# Side-chain replacements in a minibinder against an archaeal universal stress protein

A binder for this site on an archaeal universal stress protein must cover a surface of mixed chemistry. Methionine, leucine and aromatic side chains lie among lysines, small polar residues and exposed loop backbone. Burying the nonpolar groups releases water, but any polar group buried with them needs a new partner. All structures and binding outcomes described here are computational predictions, not measurements.

Target sequence: MNILVPLLSGKEDNPEFIKAITTNGKKIILLQIVDKEFLTKTSTAMGEVMQNQALLTKVKKSIQAKKKKVEEITEWGTTIKKILSIAILQKVDKVFLVKQDNQFFGDILKAMKKEKIPYEIIEVKDEEKKEKGFNFLNKLNK

Starting design, a minibinder of 83 residues: NRVFREAEKLIDKNDKKGFVEALLLLTKEARRLELFVAANELKQASRIVKESKNPNLAAVREYASFSVRILKEFIEYEKAENQ

Backbone model:
Amino acid sequence: MNILVPLLSGKEDNPEFIKAITTNGKKIILLQIVDKEFLTKTSTAMGEVMQNQALLTKVKKSIQAKKKKVEEITEWGTTIKKILSIAILQKVDKVFLVKQDNQFFGDILKAMKKEKIPYEIIEVKDEEKKEKGFNFLNKLNK
Amino acid sequence: NRVFREAEKLIDKNDKKGFVEALLLLTKEARRLELFVAANELKQASRIVKESKNPNLAAVREYASFSVRILKEFIEYEKAENQ
């Protein structure tokens, strides 16, 4: 099965999620989307896009350690539109997502249902909550 | 773009002063591109680095270099969208 993994939640390095995608995926496509609206509206957007790229590297290494094929794609555009277009263009069998409890996540699922793109949602425990966002800039100081 | 060439030269100095100057140049460029929230972030980053007794130079270099890359990519994306 060829699967698409959009890096949306920041938790895609969770071991439970890695197990799910490597158990089901023969080839895994990691998708990072740089969304202009996110850049214009989010106070820590540069740091967060950089953190998301670091996450991509970590997830890629974890997949490679499981001896699965992995590719990475970085795309500029609207998040929902790019997920749909890349899923179709790459002829993926399924999109795997970490569950999120927000309106935007619901909008993504609705769009994939409308376009008949198969997806699976994995719920993971988040044990490193709090101090997201602006914490990256604190790393610039030792 | 001359701003990015200058920012890259300042980053290549690999020192606190160069990084602060690069981040300030990128702040001005982000403002010119009407990315005001990103400009505020870059300016705050420059203040953190400038006021730090022991800045994490490797992390600062990575952030500054990444910011150059993202602003360049934004310009190219905007060009493609306007065609």
């Amino acid at each position: 099965m060829n699967i698409l993994v959009p890096l949306l939640s920041g938790k895609e390095d969770n071991p439970e999620f890695i197990k799910a995608i490597t158990t089901n995926g023969k080839k895994i496509i990691l998708l990072q989307i740089v969304d202009k609206e996110f850049l214009t509206k989010t106070s820590t957007a540069m740091g967060e896009v950089m953190q998301n790229q670091a996450l991509l590297t970590k997830v890629k290494k974890s997949i490679q350690a499981k001896k699965k094929k992995v590719e990475e794609i970085t795309e500029w555009g609207t998040t929902i539109k790019k997920i749909l277009s890349i899923a179709i263009l790459q002829k993926v069998d399924k999109v795997f997502l970490v569950k999120q409890d927000n309106q935007f996540f619901g909008d993504i699922l609705k769009a994939m249902k409308k376009e008949k793109i198969p997806y699976e949602i994995i719920e993971v425990k988040d044990e490193e909550k709090k101090e997201k966002g602006f914490n990256f800039l604190n790393k610039l100081n030792k | 773009n001359r701003v990015f060439r200058e920012a890259e030269k300042l980053i290549d100095k690999n020192d606190k002063k160069g990084f602060v100057e690069a981040l300030l140049l990128l702040t001005k460029e982000a403002r010119r591109l009407e990315l005001f929230v990103a400009a505020n972030e870059l300016k705050q980053a420059s203040r953190i680095v400038k006021e730090s007794k022991n800045p994490n130079l490797a992390a600062v270099r990575e952030y500054a270099s990444f910011s150059v890359r993202i602003l360049k990519e934004f310009i190219e994306y905007e060009k493609a969208e306007n065609q």

The binder faces the target with its third and fourth helices and the loop between them. Each mutant is made from, and compared with, the best design so far. Residues belong to the binder unless marked as the target's.

## Q44E/L71R

The Q44E/L71R mutant is strongly disfavored by the calculation. In helix 3, E44 lies against target L137 as the glutamine does, while position 71 in helix 4 only grazes target M46 with either side chain. Elsewhere, E41 loses its hydrogen bonds to the backbone of target M46 and G47, and Y63 leaves target L140. Placing charges beside nonpolar residues may unsettle the interface, though neither replacement can be singled out.

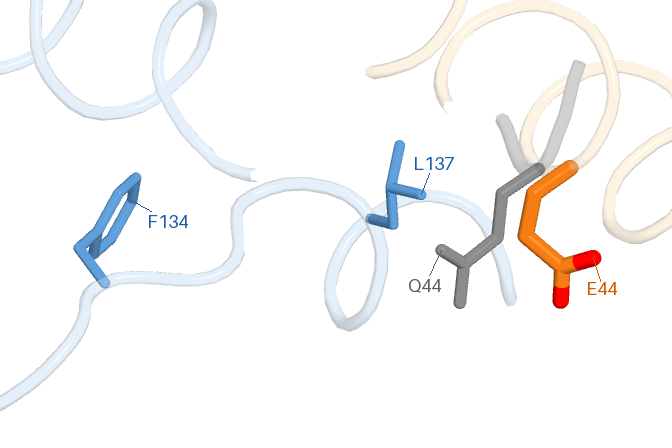
Q44E is shown with target F134 and L137, with the old side chain in gray, the new one in orange and target residues in blue. Dashes in these pictures mark polar contacts in a single prediction; some don't hold up in repeat predictions, and the text doesn't count them.

## D15T

D15T is predicted to be harmless, but no improvement. Neither aspartate nor threonine at this loop position keeps a steady contact with the target, which probably explains why removing the charge matters so little. The starting design is retained.

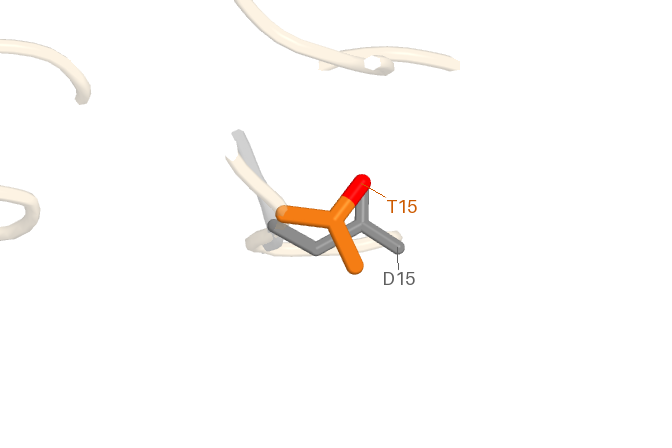
D15T is shown alone, with no target residue near enough to be drawn.

## E78K

E78K is expected to reduce affinity sharply. In helix 4, E78 rests against target K36 and forms a salt bridge with it, whereas K78 finds no lasting partner. E81 takes up a salt bridge with target K36 and L71 reaches target M46, but these do not compensate. The likely cause is the exchange of an attractive charge pair for a repulsive one.

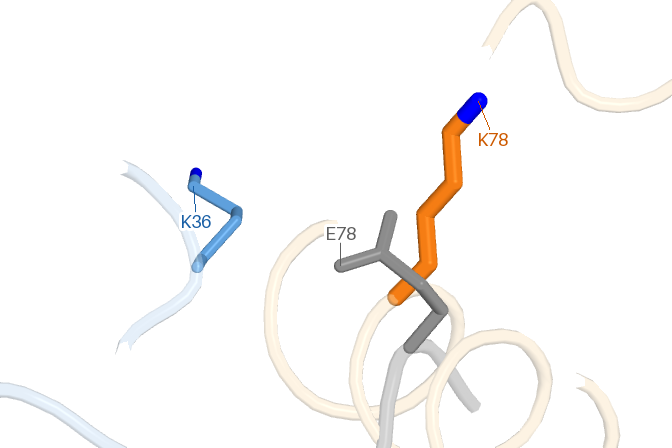
E78K is shown with target K36.

## L42F/N54D

With L42F/N54D, the binder is predicted to bind more tightly. L42 in helix 3 has no steady target contact, but the larger F42 reaches target M46. F66 and S67 also close in on that methionine, while Q44 draws back from target L137. In the loop, D54 keeps the asparagine's packing and backbone hydrogen bond with target K142.

Aromatic rings pack well against methionine, so fuller enclosure of target M46 is a plausible explanation, although an acid near a lysine could also contribute. Both replacements are carried forward.

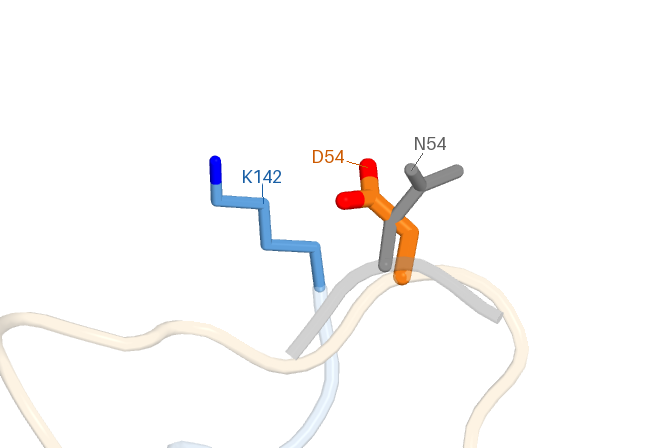
N54D is shown with target K142.

## E41M/A45S

E41M/A45S, both in helix 3, is predicted to be very harmful, and the mutant cannot be placed reliably on the target. E41 normally touches target T44, M46 and L137 and hydrogen-bonds to the backbone of target A45, M46 and G47. Methionine has no carboxylate to accept such bonds, which may be the main loss. However, serine also adds a hydroxyl where the binder's A45 skirts target L137 and L140, so the cause is not isolated.

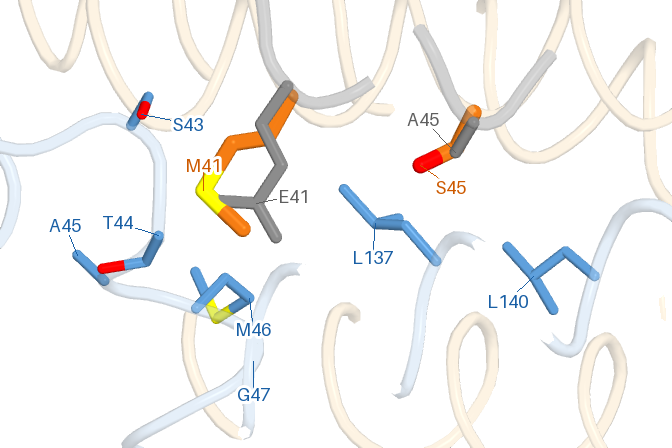
E41M/A45S is shown with the target segment S43 to G47 and target L137 and L140.

## F66M/E78R

The calculation strongly disfavors F66M/E78R. In helix 4, the F66 ring spans target M46, V49, M50 and Q53, while the slimmer M66 keeps only target M50 and Q53. R78 loses the salt bridge to target K36, and F74 also parts from that lysine. Given the result for E78K, the charge reversal could account for much of the penalty, leaving the cost of M66 uncertain.

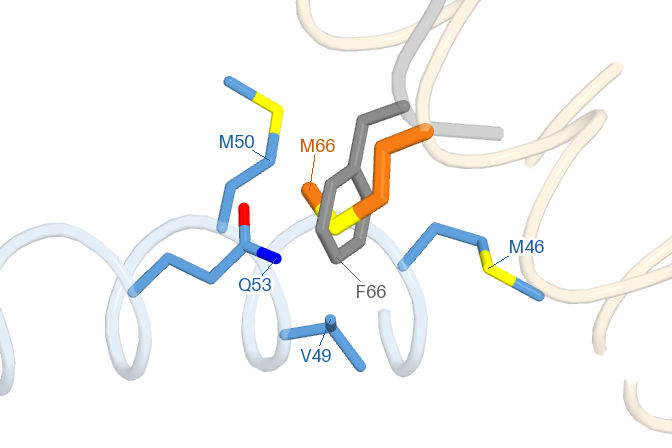
F66M is shown with target M46, V49, M50 and Q53.

## F42I/Q44E

The F42I/Q44E mutant is predicted to bind more weakly. The shorter, branched I42 hardly reaches target M46, and S67 loses that contact too, although A38 gains it. E44 moves closer to target L137, while Y63 leaves target L140, as it does in the earlier mutant containing Q44E. Poorer cover of the methionine and a charge against the leucine are both credible causes.

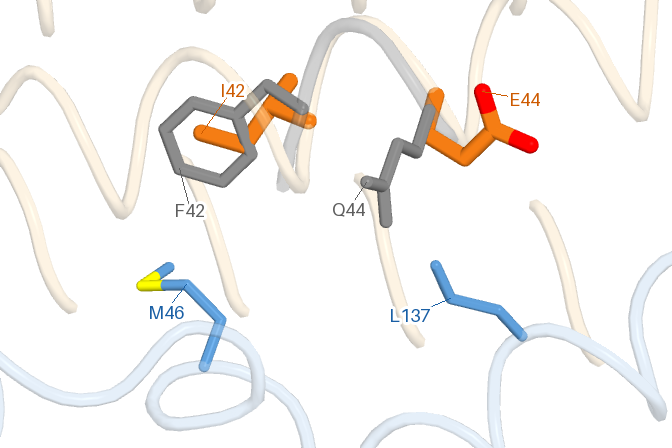
F42I/Q44E is shown with target M46 and L137.

## D54S/E78K

A large loss of affinity is expected for D54S/E78K. S54 preserves the backbone hydrogen bond to target K142 but no longer packs against that residue. K78 gives up the salt bridge and sets its positive charge close to target K36, which also loses contact with F74. Since E78K is already strongly disfavored alone, this mutant says little about the serine.

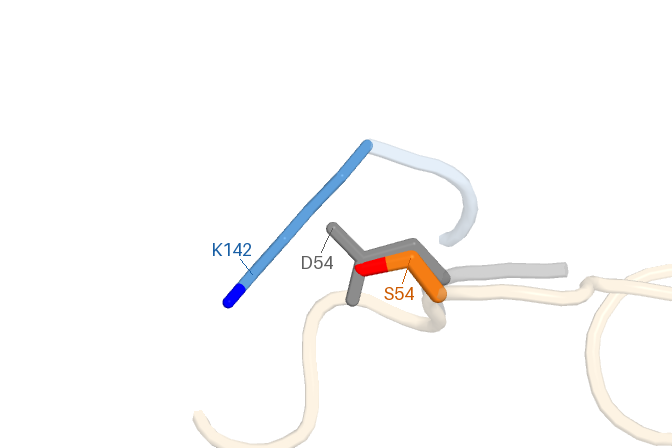
D54S is shown with target K142.

## D54E/P55T

D54E/P55T leaves the predicted affinity essentially unchanged. E54 still lies against target K142, though the backbone hydrogen bond is gone, and T55, like the proline, makes only glancing contact with target L140. This part of the loop appears tolerant, perhaps because it lies at the edge of the interface. Neither replacement is kept.

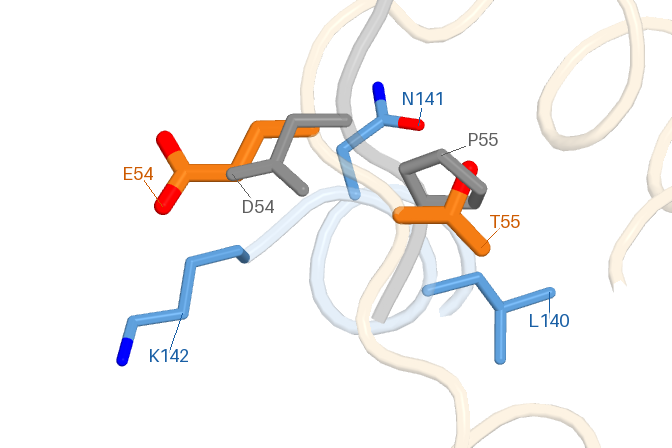
D54E/P55T is shown with target L140, N141 and K142.

## I48L/E78D

The calculation is indifferent to I48L/E78D. In helix 3, L48 keeps the isoleucine's contact with target L137 and extends to target L140 and N141. The shorter D78 stops packing against target K36 but retains the salt bridge. Set beside the lysine and arginine mutants, this suggests that charge matters more than length at position 78. The best design so far remains L42F/N54D.

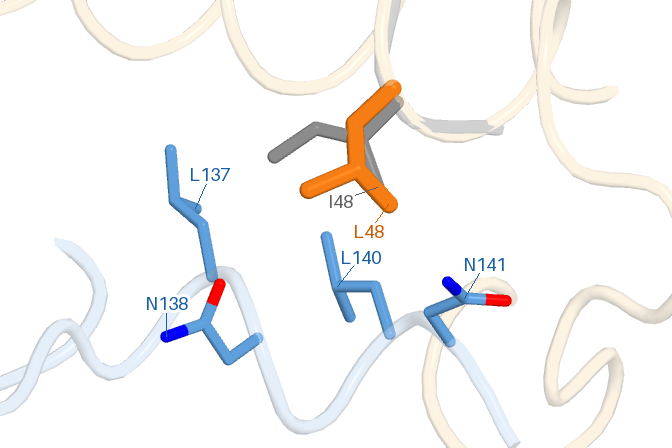
I48L is shown with target L137, N138, L140 and N141.

## P55V/Y63V

P55V/Y63V is heavily disfavored by the calculation, which finds no dependable bound arrangement. From helix 4, Y63 normally bridges target M46 and M50 on one side and target F136, L137 and L140 on the other. Valine is nonpolar but probably too short to fill that space. Position 55 is peripheral and accepts threonine in the D54E/P55T mutant, so losing the tyrosine is the likelier cause.

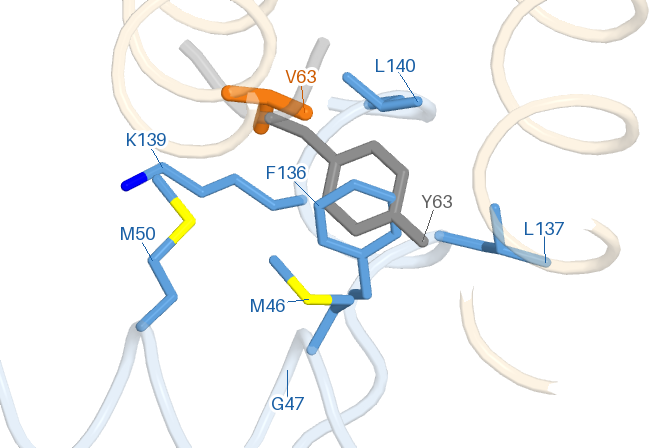
Y63V is shown with target residues including M46, M50, F136, L137 and L140.

## F36D/R69K

F36D/R69K is expected to enhance affinity. Position 36 in helix 3 makes no steady target contact as either phenylalanine or aspartate. In helix 4, K69 gives up the arginine's hydrogen bond to target Q53, while elsewhere Q44 regains contact with target L137. These contacts do not readily explain the gain, and neither replacement can claim it alone. Both join L42F/N54D in the best design so far.

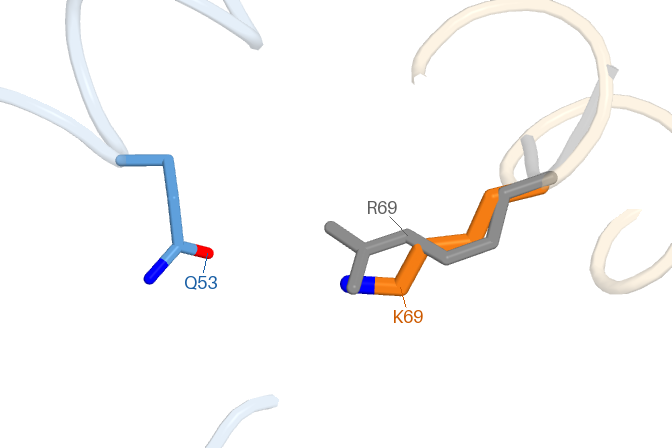
R69K is shown with target Q53.

## Q44V/E73W

For Q44V/E73W, the prediction is much weaker binding. V44 maintains the glutamine's contact with target L137. In helix 4, W73 lies against target T74 and W76 but loses the hydrogen bond that E73 makes to the latter. Extra nonpolar surface may be a poor substitute for that bond. Valine is also less suited to a helix than glutamine, so either replacement could be responsible.

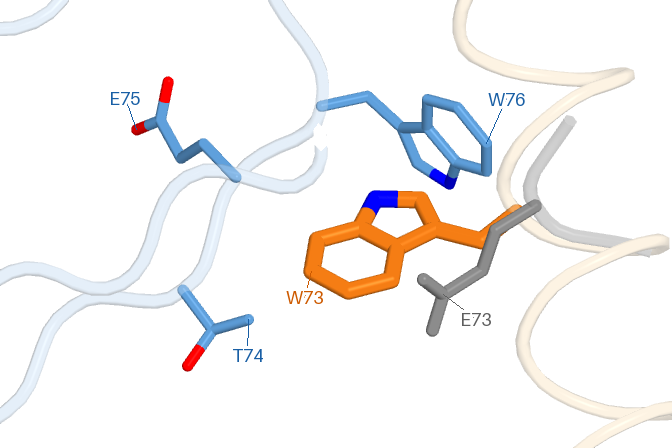
E73W is shown with target T74, E75 and W76.

## Y63R

On its own, Y63R is predicted to be severely harmful, and no trustworthy model of the complex results. Arginine is long, but it would bring a charge into the space that tyrosine fills among target M46, M50, F136, L137 and L140. Together with the valine mutant, this suggests that the position needs both bulk and a largely nonpolar surface, as an aromatic ring provides.

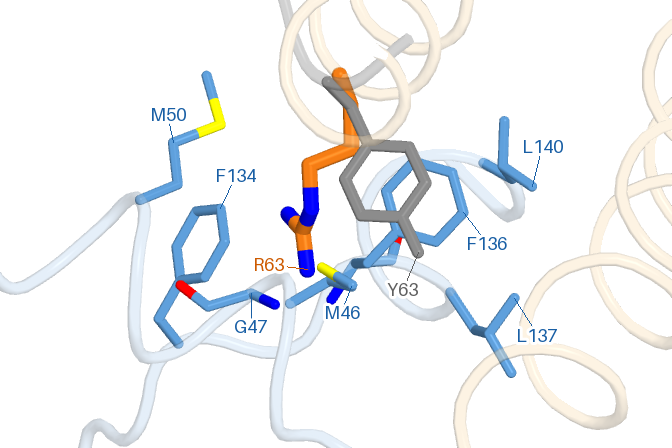
Y63R is shown with target residues including M46, M50, F136, L137 and L140.

## F66Q

Replacement F66Q is expected to reduce affinity greatly. The phenylalanine covers target M46, V49 and M50, whereas glutamine holds only target M50. S67 also loses target M46, and new contacts from I70 to target V49 and from Q44 to target F134 do not make up the difference. Methionine at position 66 likewise fails to reach target M46 and V49, suggesting that the breadth of the ring matters.

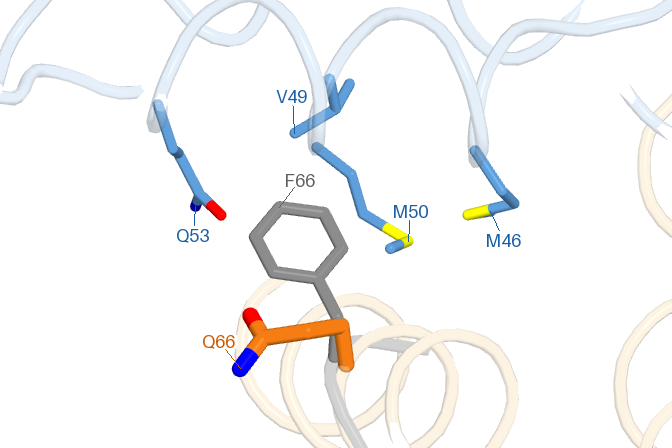
F66Q is shown with target M46, V49, M50 and Q53.

## F42Y/F66E

The F42Y/F66E mutant is predicted to bind far more weakly, and its position on the target is unresolved. Both original rings contact target M46. Y42 keeps a ring and adds a hydroxyl, while E66 substitutes a charge for the ring covering target V49 and M50. In light of F66Q, the glutamate is probably enough to explain the loss, so tyrosine at position 42 cannot be judged.

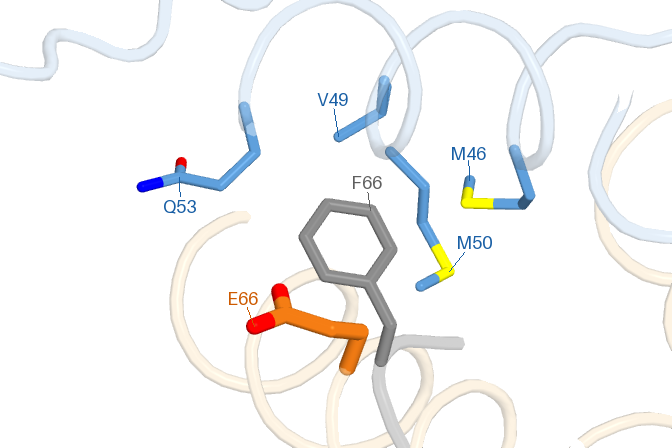
F66E is shown with target M46, V49, M50 and Q53.

## A45F/I48F

A45F/I48F is disfavored by the calculation. Both positions in helix 3 already touch target L137, and the new rings extend to target L140, with F45 also reaching target F136 and F48 reaching target N141. Meanwhile, E41 and Y63 lose target L137, and V49 loses target L140. The added bulk seems to displace existing packing, although the effects of the two rings cannot be separated.

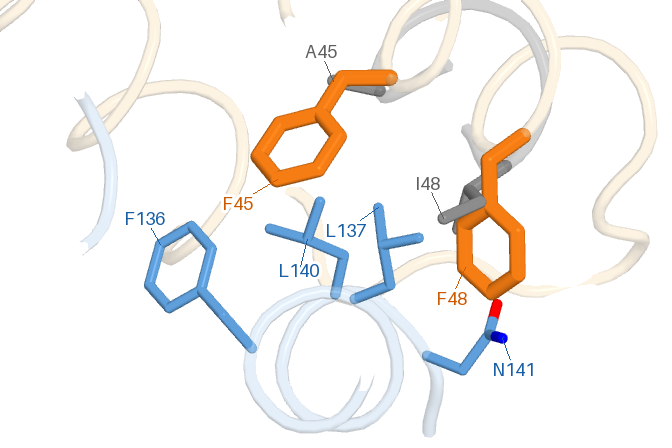
A45F/I48F is shown with target F136, L137, L140 and N141.

## A38V

A38V is predicted to be helpful. Alanine at this helix 3 position has no steady contact with the target, but valine reaches target L39. The rest of the interface appears unchanged, so the gain plausibly comes from covering a little more nonpolar surface without disturbing the neighbors. The replacement is kept.

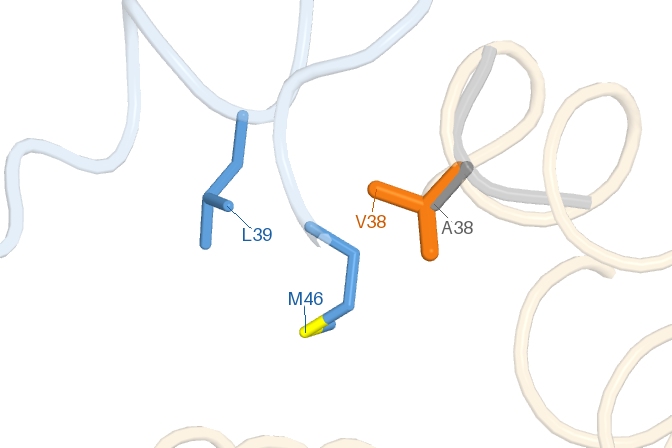
A38V is shown with target L39 and M46.

## What the predictions favor at this site

The best design overall carries F36D/A38V/L42F/N54D/R69K. Its interface is modelled with confidence, and it is predicted to bind much more tightly than the starting design.

Final sequence: NRVFREAEKLIDKNDKKGFVEALLLLTKEARRLELDVVANEFKQASRIVKESKDPNLAAVREYASFSVKILKEFIEYEKAENQ

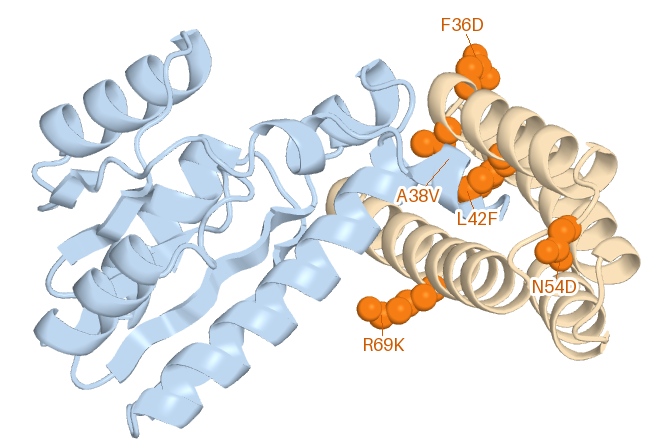
The whole final complex is shown with the target in pale blue, the binder in pale orange and the side chains that differ from the start as orange spheres.

The predictions favor an aromatic core around target M46. Y63 links that methionine to target F136, L137 and L140, and F66 covers target V49 and M50 beside it. Single replacements support the importance of both rings, while the case for F42 rests on paired replacements. Nearby, moderate nonpolar side chains fit well: valine at 38 against target L39, and isoleucine or leucine at 48 against target L137.

Around this core, the calculation favors an acid at position 78, either glutamate or aspartate, opposite target K36. It also supports keeping E41 for the backbone of target A45 to G47, and E73 for target W76, though neither is tested alone. Positions 15, 54 and 55 appear more permissive, and the hydrogen bond from position 69 to target Q53 seems dispensable.

The changes to avoid, on these predictions, are a positive charge at 78, small, polar or charged substitutes for the rings at 63 and 66, and phenylalanines at 45 and 48 together. Glutamate at 44 also warrants caution, since both mutants containing it are disfavored.